Substitutions in a minibinder against a radical SAM protein

The target is a radical SAM core domain-containing protein from Eggerthellaceae: MFVDRIYFPVTTLGPGERVVVWTCGCTKRCPGCANPELWETRPEAAIEPARLAAVLNDLAGRTGAHRITFTGGDPLEQAPALASVLAAIRSTFDDILIYTGYTFGELTAMPKLPKGLLPLPSSPQPSSGGLPNEGSAGAAPSAHPEDAPLIDVLIDGPYVEAENDGVCALRGSTNQRVIVLNPALETLYHEEMQKPRSVQNAVFDGRAISIGIHGRPQTTREKE

The starting binder has 64 residues: MTPEEKREKVRKEQNEIVDEFKKDNFGTSDGDLSDLTDEQQEELVRLVKEVYIKYFGNDDFLLY

Backbone model:
Amino acid sequence: MFVDRIYFPVTTLGPGERVVVWTCGCTKRCPGCANPELWETRPEAAIEPARLAAVLNDLAGRTGAHRITFTGGDPLEQAPALASVLAAIRSTFDDILIYTGYTFGELTAMPKLPKGLLPLPSSPQPSSGGLPNEGSAGAAPSAHPEDAPLIDVLIDGPYVEAENDGVCALRGSTNQRVIVLNPALETLYHEEMQKPRSVQNAVFDGRAISIGIHGRPQTTREKE
Amino acid sequence: MTPEEKREKVRKEQNEIVDEFKKDNFGTSDGDLSDLTDEQQEELVRLVKEVYIKYFGNDDFLLY
């Protein structure tokens, strides 16, 4: 999997203190993208999924972090590797947020999308033999039930400059959607959607950077 | 002070420092950090790191 950077704590790309993973690689290349430097994959950014998961689980153990965001380029352009990482960190992180330039409809129509990343297009109800199997009767309640999707929250859709209202929370543009796939997170993300945009300033790789979604100042400039 | 409380203070003070630095160099806090000169970037990096060191005693960021 191609990873540009990992940072903790981030409070500006989802609720609470989060680990954020910036992937590199994106074929969408949206005009006005916040991270155009992350469109290209780089050989030196390659990391094995199992090693990335070990890094993330260790970081969580050292910090108490339990929320994670994947963004950067497009994490879902590396879906098999992403699914492997998410499965390996699932017991550590109870709030897994993915940013993608694909819509939910586009993703569910992809025949090669790994099973378990997203819910099925329709949940067939068991018509017969609806008894729980033996394994489910012994499972402890958790934030991630056995049949739950690996992604807890999806922010879907391309960045569209013309749809950037300067204020919409968690998103660069209003065409993008916050899709809460884990019902346990509905209240948390609903509250986050009511907050103004903010940025967090940090140092990374010897440079000062801004992390988050920039607000747009209202332009009241008078020429005269 | 818990590590979480330290991180919150660091975030608030780093944002205040960056806003003031932008006012001093751009005349407004609304500037983009990409518009800083290399000298301005080096100075800002030192100021932002000093906040972290104040609360944690080192410059070991959780960076990967």

The site centers on target residues V199 to S210, two strands and their connecting turn, which meet the binder's two helices and the loop between them. Nearby, target I6 to P9, E17 and L59 receive the binder's tail and the start of its first helix. All structures and binding changes here are computed predictions, not observations. Each mutant is compared with the parent, the best design so far, and its substitutions are kept only if it ranks better.

The first mutant combines R7L and V45H. In the first helix, R7 lies against target F8 and P9 and forms a salt bridge with E17; in the second, V45 touches target V203, R207 and A208. Predicted affinity falls sharply. No reliable pose emerges, so neither substitution can be singled out.

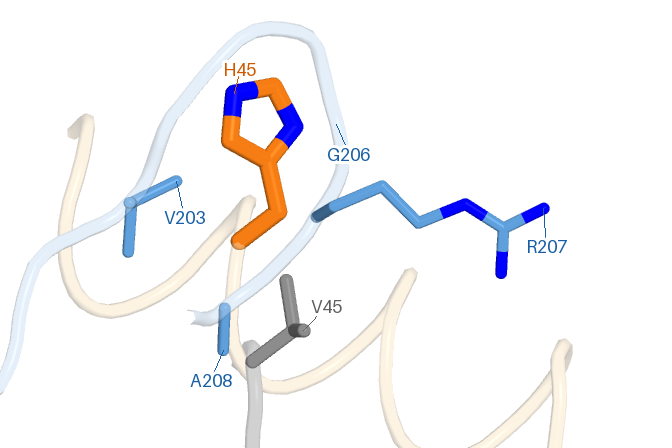
V45H near target V203, R207 and A208, with the old side chain gray, the new one orange and target residues blue. Here and below, any dashes link polar atoms that lie close in one sampled model; the description keeps to bonds found in a majority of the models.

R11Q replaces an arginine that touches target T11 and Q200 and pairs with E17, while V45E puts a charge in place of the valine beside target V203. The mutant ranks worse. Q11 hydrogen-bonds to target T11 but has no salt bridge, and E45 meets target V203 and G206, leaving R207 and A208. A carboxylate may suit this largely nonpolar patch poorly.

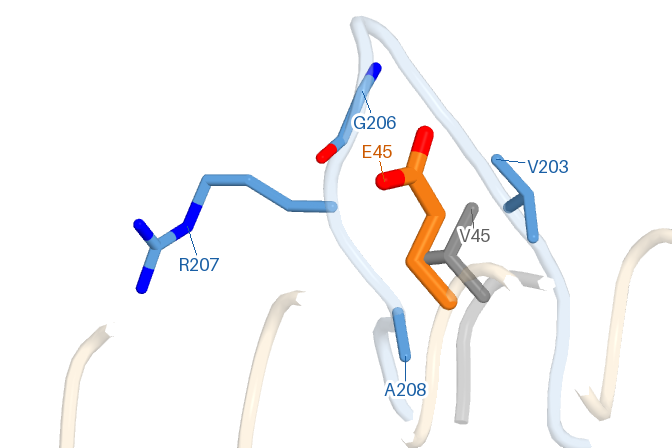
V45E beside target V203, G206, R207 and A208.

N15S and Q41F alter two amides. N15 hydrogen-bonds to the target backbone at V199 and N201 and to the N201 side chain; Q41 bonds to the backbone of target A208 and rests against R207. This mutant is predicted to bind far worse. Its placement is uncertain, but serine may be too short for those bonds, and a phenyl ring cannot make them.

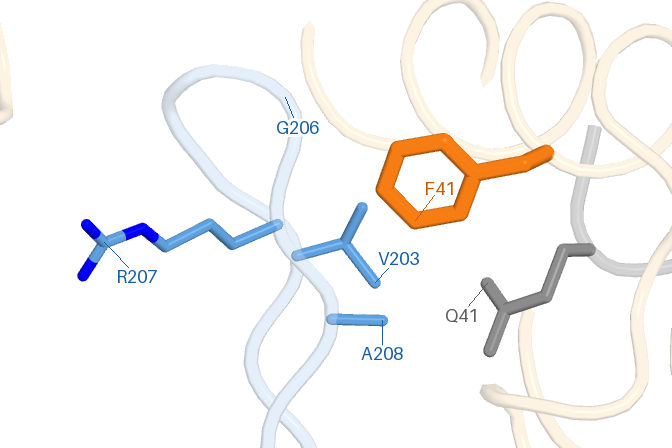
Q41F with target V203, G206, R207 and A208.

Q41K changes the same glutamine, and V48Y enlarges a second-helix residue touching target A202 and V203. Predicted affinity falls steeply. K41 finds no lasting contact, Y48 extends to target N201, and binder N15 loses its bond to target V199. The ring may crowd the strand, while lysine fails to replace the amide.

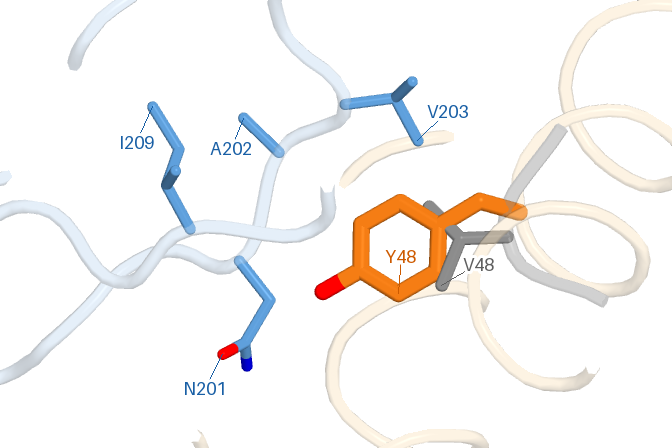
V48Y among target N201, A202, V203 and I209.

V18T alters a first-helix contact with target N201, and L33F a loop contact with target A208 and I209. The pair ranks worse. Both residues keep their partners and F33 adds target S210, but binder Q41 loses its backbone bond to target A208, which perhaps outweighs the added packing.

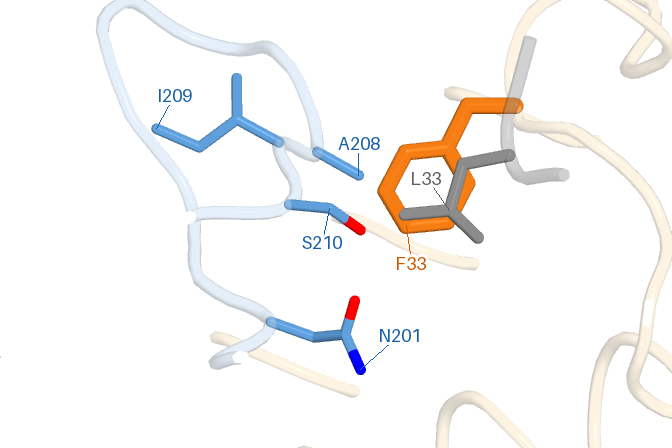
L33F beside target A208, I209 and S210.

D30A trims a loop residue that grazes target P217, and K49A shortens a second-helix lysine lying against target V203. Predicted affinity falls. A30 still grazes the proline, whereas A49 scarcely reaches the valine, so lost packing may contribute.

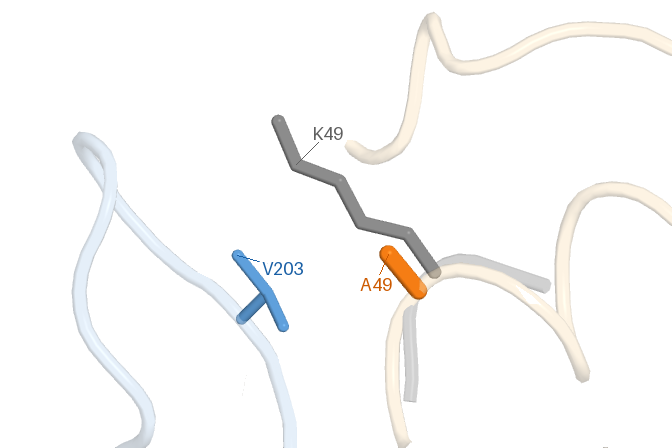
K49A next to target V203.

R11N removes the arginine paired with target E17, and Q41F the amide bonded to target A208. The mutant ranks far worse. With no dependable pose to inspect, loss of the glutamine's hydrogen bond is only a plausible cause.

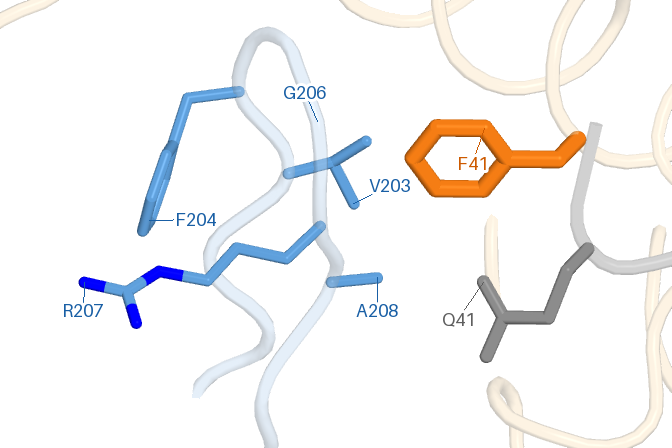
Q41F near target F204, G206, R207 and A208.

R7K keeps the charge facing target E17, while L62F enlarges a tail leucine set against target F8 and L59. The result is predicted to bind worse. K7 retains the salt bridge but leaves target F8 and P9, F62 only brushes target L59 and R62, and binder R11 loses its own salt bridge. Charge alone seems unable to hold this region in place.

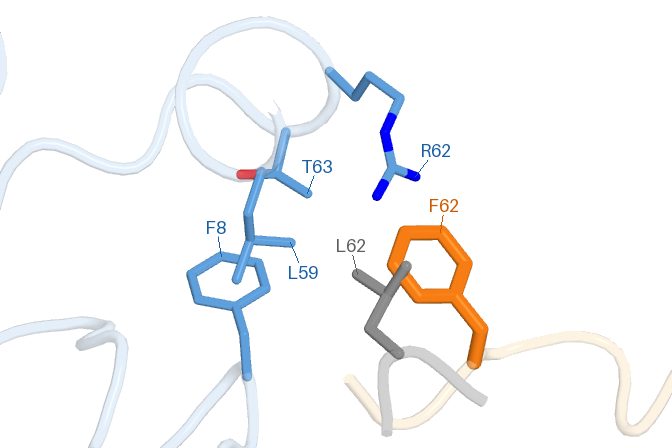
L62F among target F8, L59, R62 and T63.

D30N neutralizes the loop residue near target P217, and L63Q makes a tail contact with target Y7 and F204 polar. Predicted affinity rises, and this mutant becomes the parent. N30 has no stable partner, Q63 still lies against both rings, and binder F61 now reaches target V203. Glutamine may suit a partly exposed position, though either substitution could be responsible.

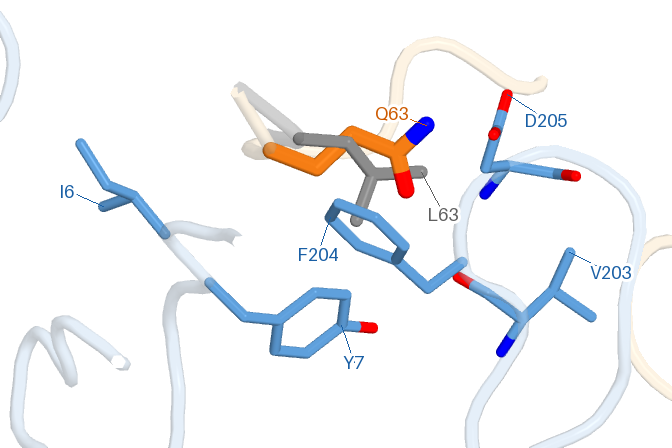
L63Q with target Y7, F204 and D205.

R7A removes the side chain spanning target F8, P9 and E17, and V48I adds a carbon beside target A202 and V203. Against the new parent, the mutant ranks far worse. No trustworthy pose results; losing the arginine is the more drastic change and the likelier cause.

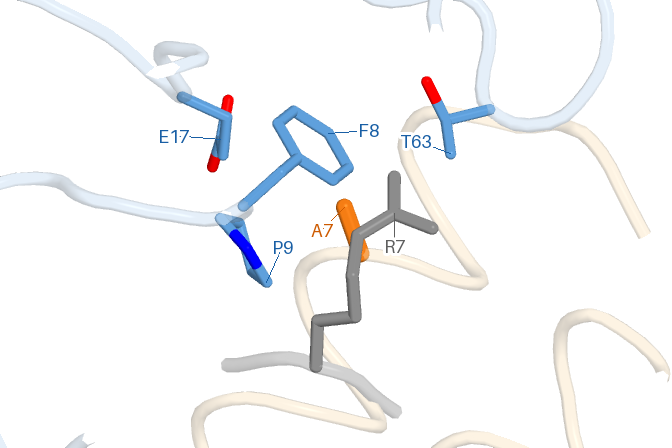
R7A near target F8, P9 and E17.

R7N changes that arginine again, now with Y64P. The terminal tyrosine shares a backbone hydrogen bond with target I6 and touches I6, I47 and V55. The fall in predicted affinity is large. N7 reaches only target P9, and P64 hardly meets target I6. Proline lacks a backbone NH and probably disrupts the pairing with the strand.

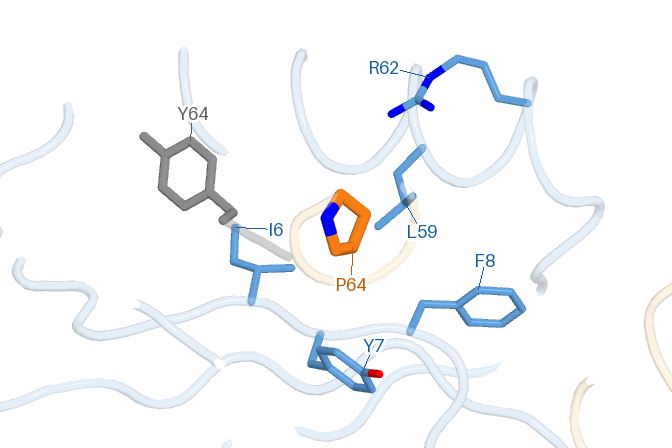
Y64P near target I6, Y7 and F8, with the old binder laid onto the new pose.

L33A shrinks the loop leucine on target A208 and I209, while L44F enlarges a second-helix leucine on target A208. The mutant ranks worse. F44 spreads across target N201 to V203, and the loop gains hydrogen bonds to target N201, S210 and H214. Yet binder Q41 loses its hold on target R207 and A208, which may matter more than the gains.

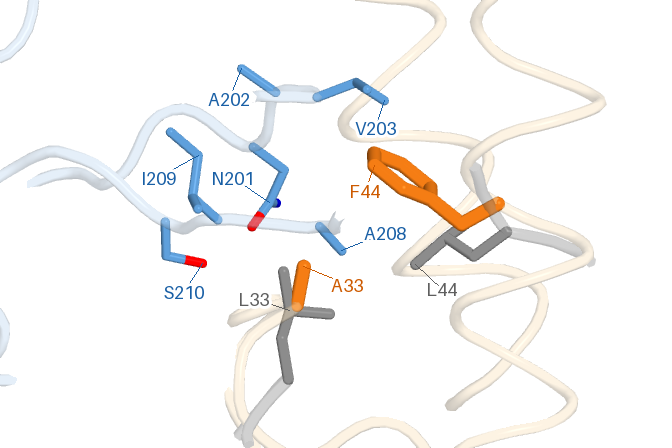
L33A and L44F near target N201, V203 and A208, with the old binder laid onto the new pose.

N15Q lengthens the amide bonded to target V199 and N201, and Q63I returns a hydrophobic group to target Y7 and F204. Predicted affinity falls greatly. I63 touches both rings, but Q15 keeps only the bond to the target N201 side chain. The extra methylene probably spoils the fit to the backbone.

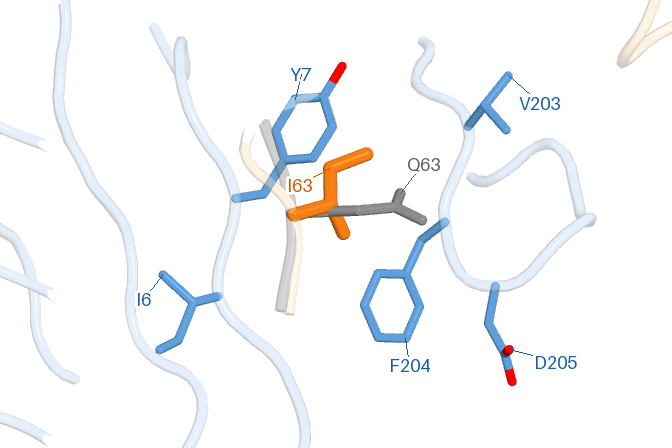
Q63I beside target Y7, F204 and D205.

N30F replaces a loop residue with no steady partner, and Q41E charges the glutamine at target R207 and A208. This pair is predicted to bind worse. F30 meets target P217, and E41 keeps the backbone bond while adding a salt bridge to target R207. Binder F61 leaves target V203, but otherwise the contacts do not explain the result.

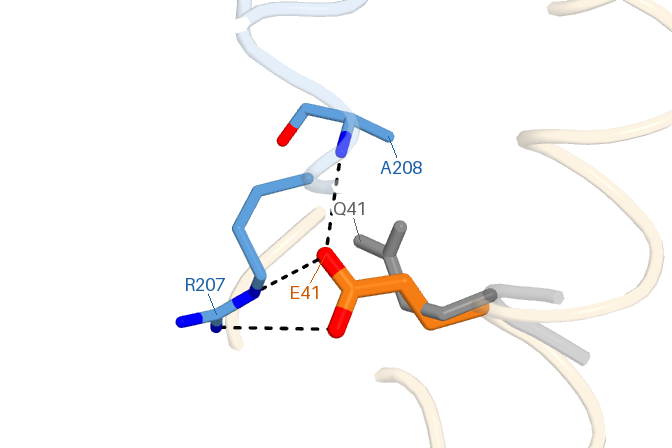
Q41E with target R207 and A208.

E4K reverses a first-helix charge at the fringe of target E17, and N15D turns the amide at target V199 and N201 into an acid. Predicted affinity falls. K4 touches the glutamate, but D15 loses the backbone bonds while keeping one to the target N201 side chain. Aspartate lacks asparagine's hydrogen-bond donor, a likely reason.

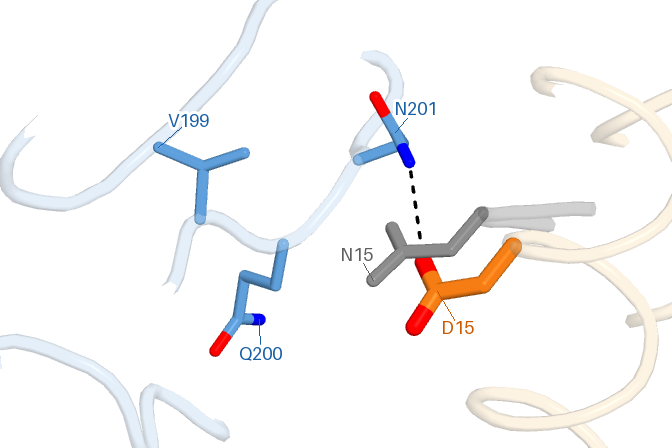
N15D beside target V199, Q200 and N201.

N15L and Q41F put hydrophobic groups in place of the amides bonded to target V199, N201 and A208. The mutant ranks far worse. It has no convincing pose, plausibly because neither new side chain can satisfy the target's exposed backbone groups.

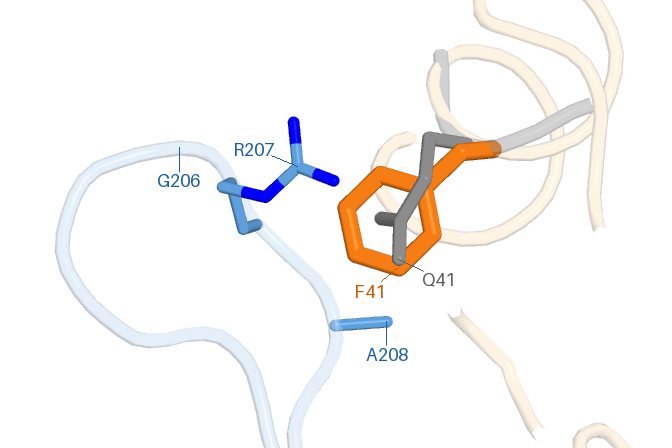
Q41F near target G206, R207 and A208, with the mutant laid onto the parent's pose.

R11I replaces the arginine at target T11, Q200 and E17, and V48M the valine at target A202 and V203. The mutant is predicted to bind better and becomes the parent. I11 keeps only target Q200, M48 adds target N201, and binder K49 leaves target V203. Flexible methionine may fit the strand better than tyrosine or isoleucine, although its effect cannot be separated from that of I11.

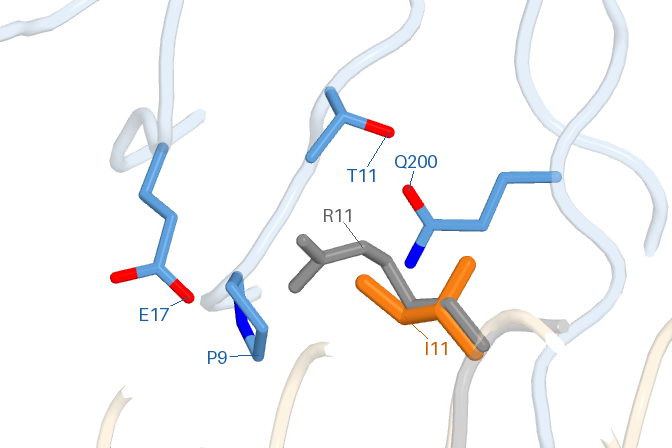
R11I among target P9, T11, E17 and Q200.

F26L in the first helix and D32E in the loop change residues with no lasting target contact. Predicted affinity is about unchanged, so the parent stays. Binder Y64 gains a hydrogen bond to target R62, but neither new side chain engages the target, which probably explains the neutral result.

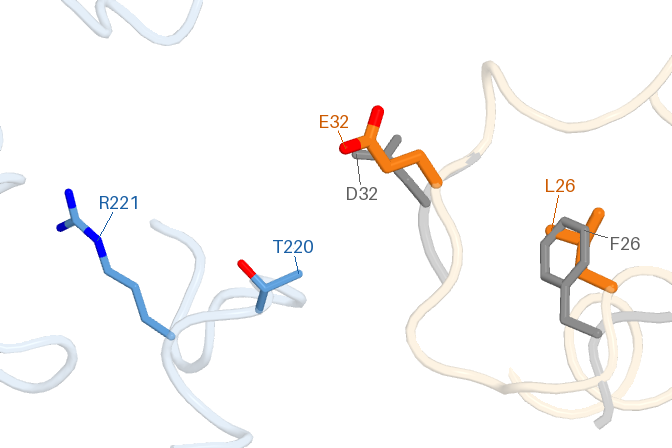
D32E and F26L with target T220 and R221.

The best design carries R11I, D30N, V48M and L63Q, ranks far better than the start, and has a confidently predicted interface: MTPEEKREKVIKEQNEIVDEFKKDNFGTSNGDLSDLTDEQQEELVRLMKEVYIKYFGNDDFLQY

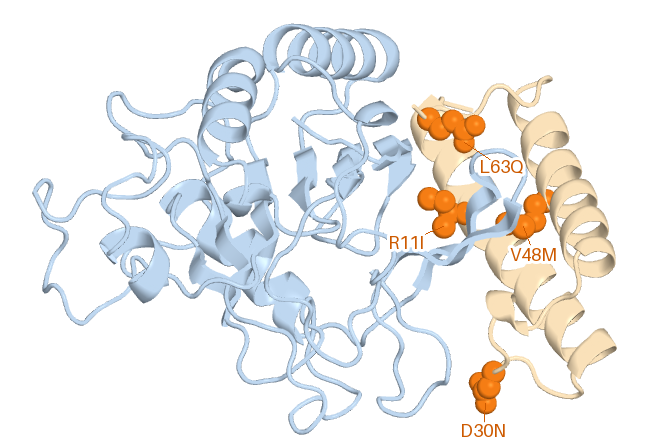
The final complex, with the target pale blue, the binder pale orange and side chains that differ from the start as orange spheres.

Because the substitutions come in pairs, preferences at single positions are inferences. The predictions favor a binder that hydrogen-bonds to the target's strand backbones, using asparagine at 15 for target V199 and N201, glutamine at 41 for target A208, and the main chain of Y64 for target I6. They also favor arginine at 7, which combines a salt bridge to target E17 with packing against F8 and P9. The salt bridge from binder position 11 appears dispensable.

Around these anchors, the favored binder side chains are nonaromatic and hydrophobic, namely I11, V18, L33, L44, V45, M48 and L62, with glutamine at 63 lying against target Y7 and F204 and bonding to the backbone of D205. The predictions argue against replacing binder residues 7, 15 or 41, even conservatively, and against aromatic rings at 33, 44, 48 or 62, polar groups at 45, and proline at 64. Added contacts do not appear to repay the loss of a hydrogen bond to the target backbone.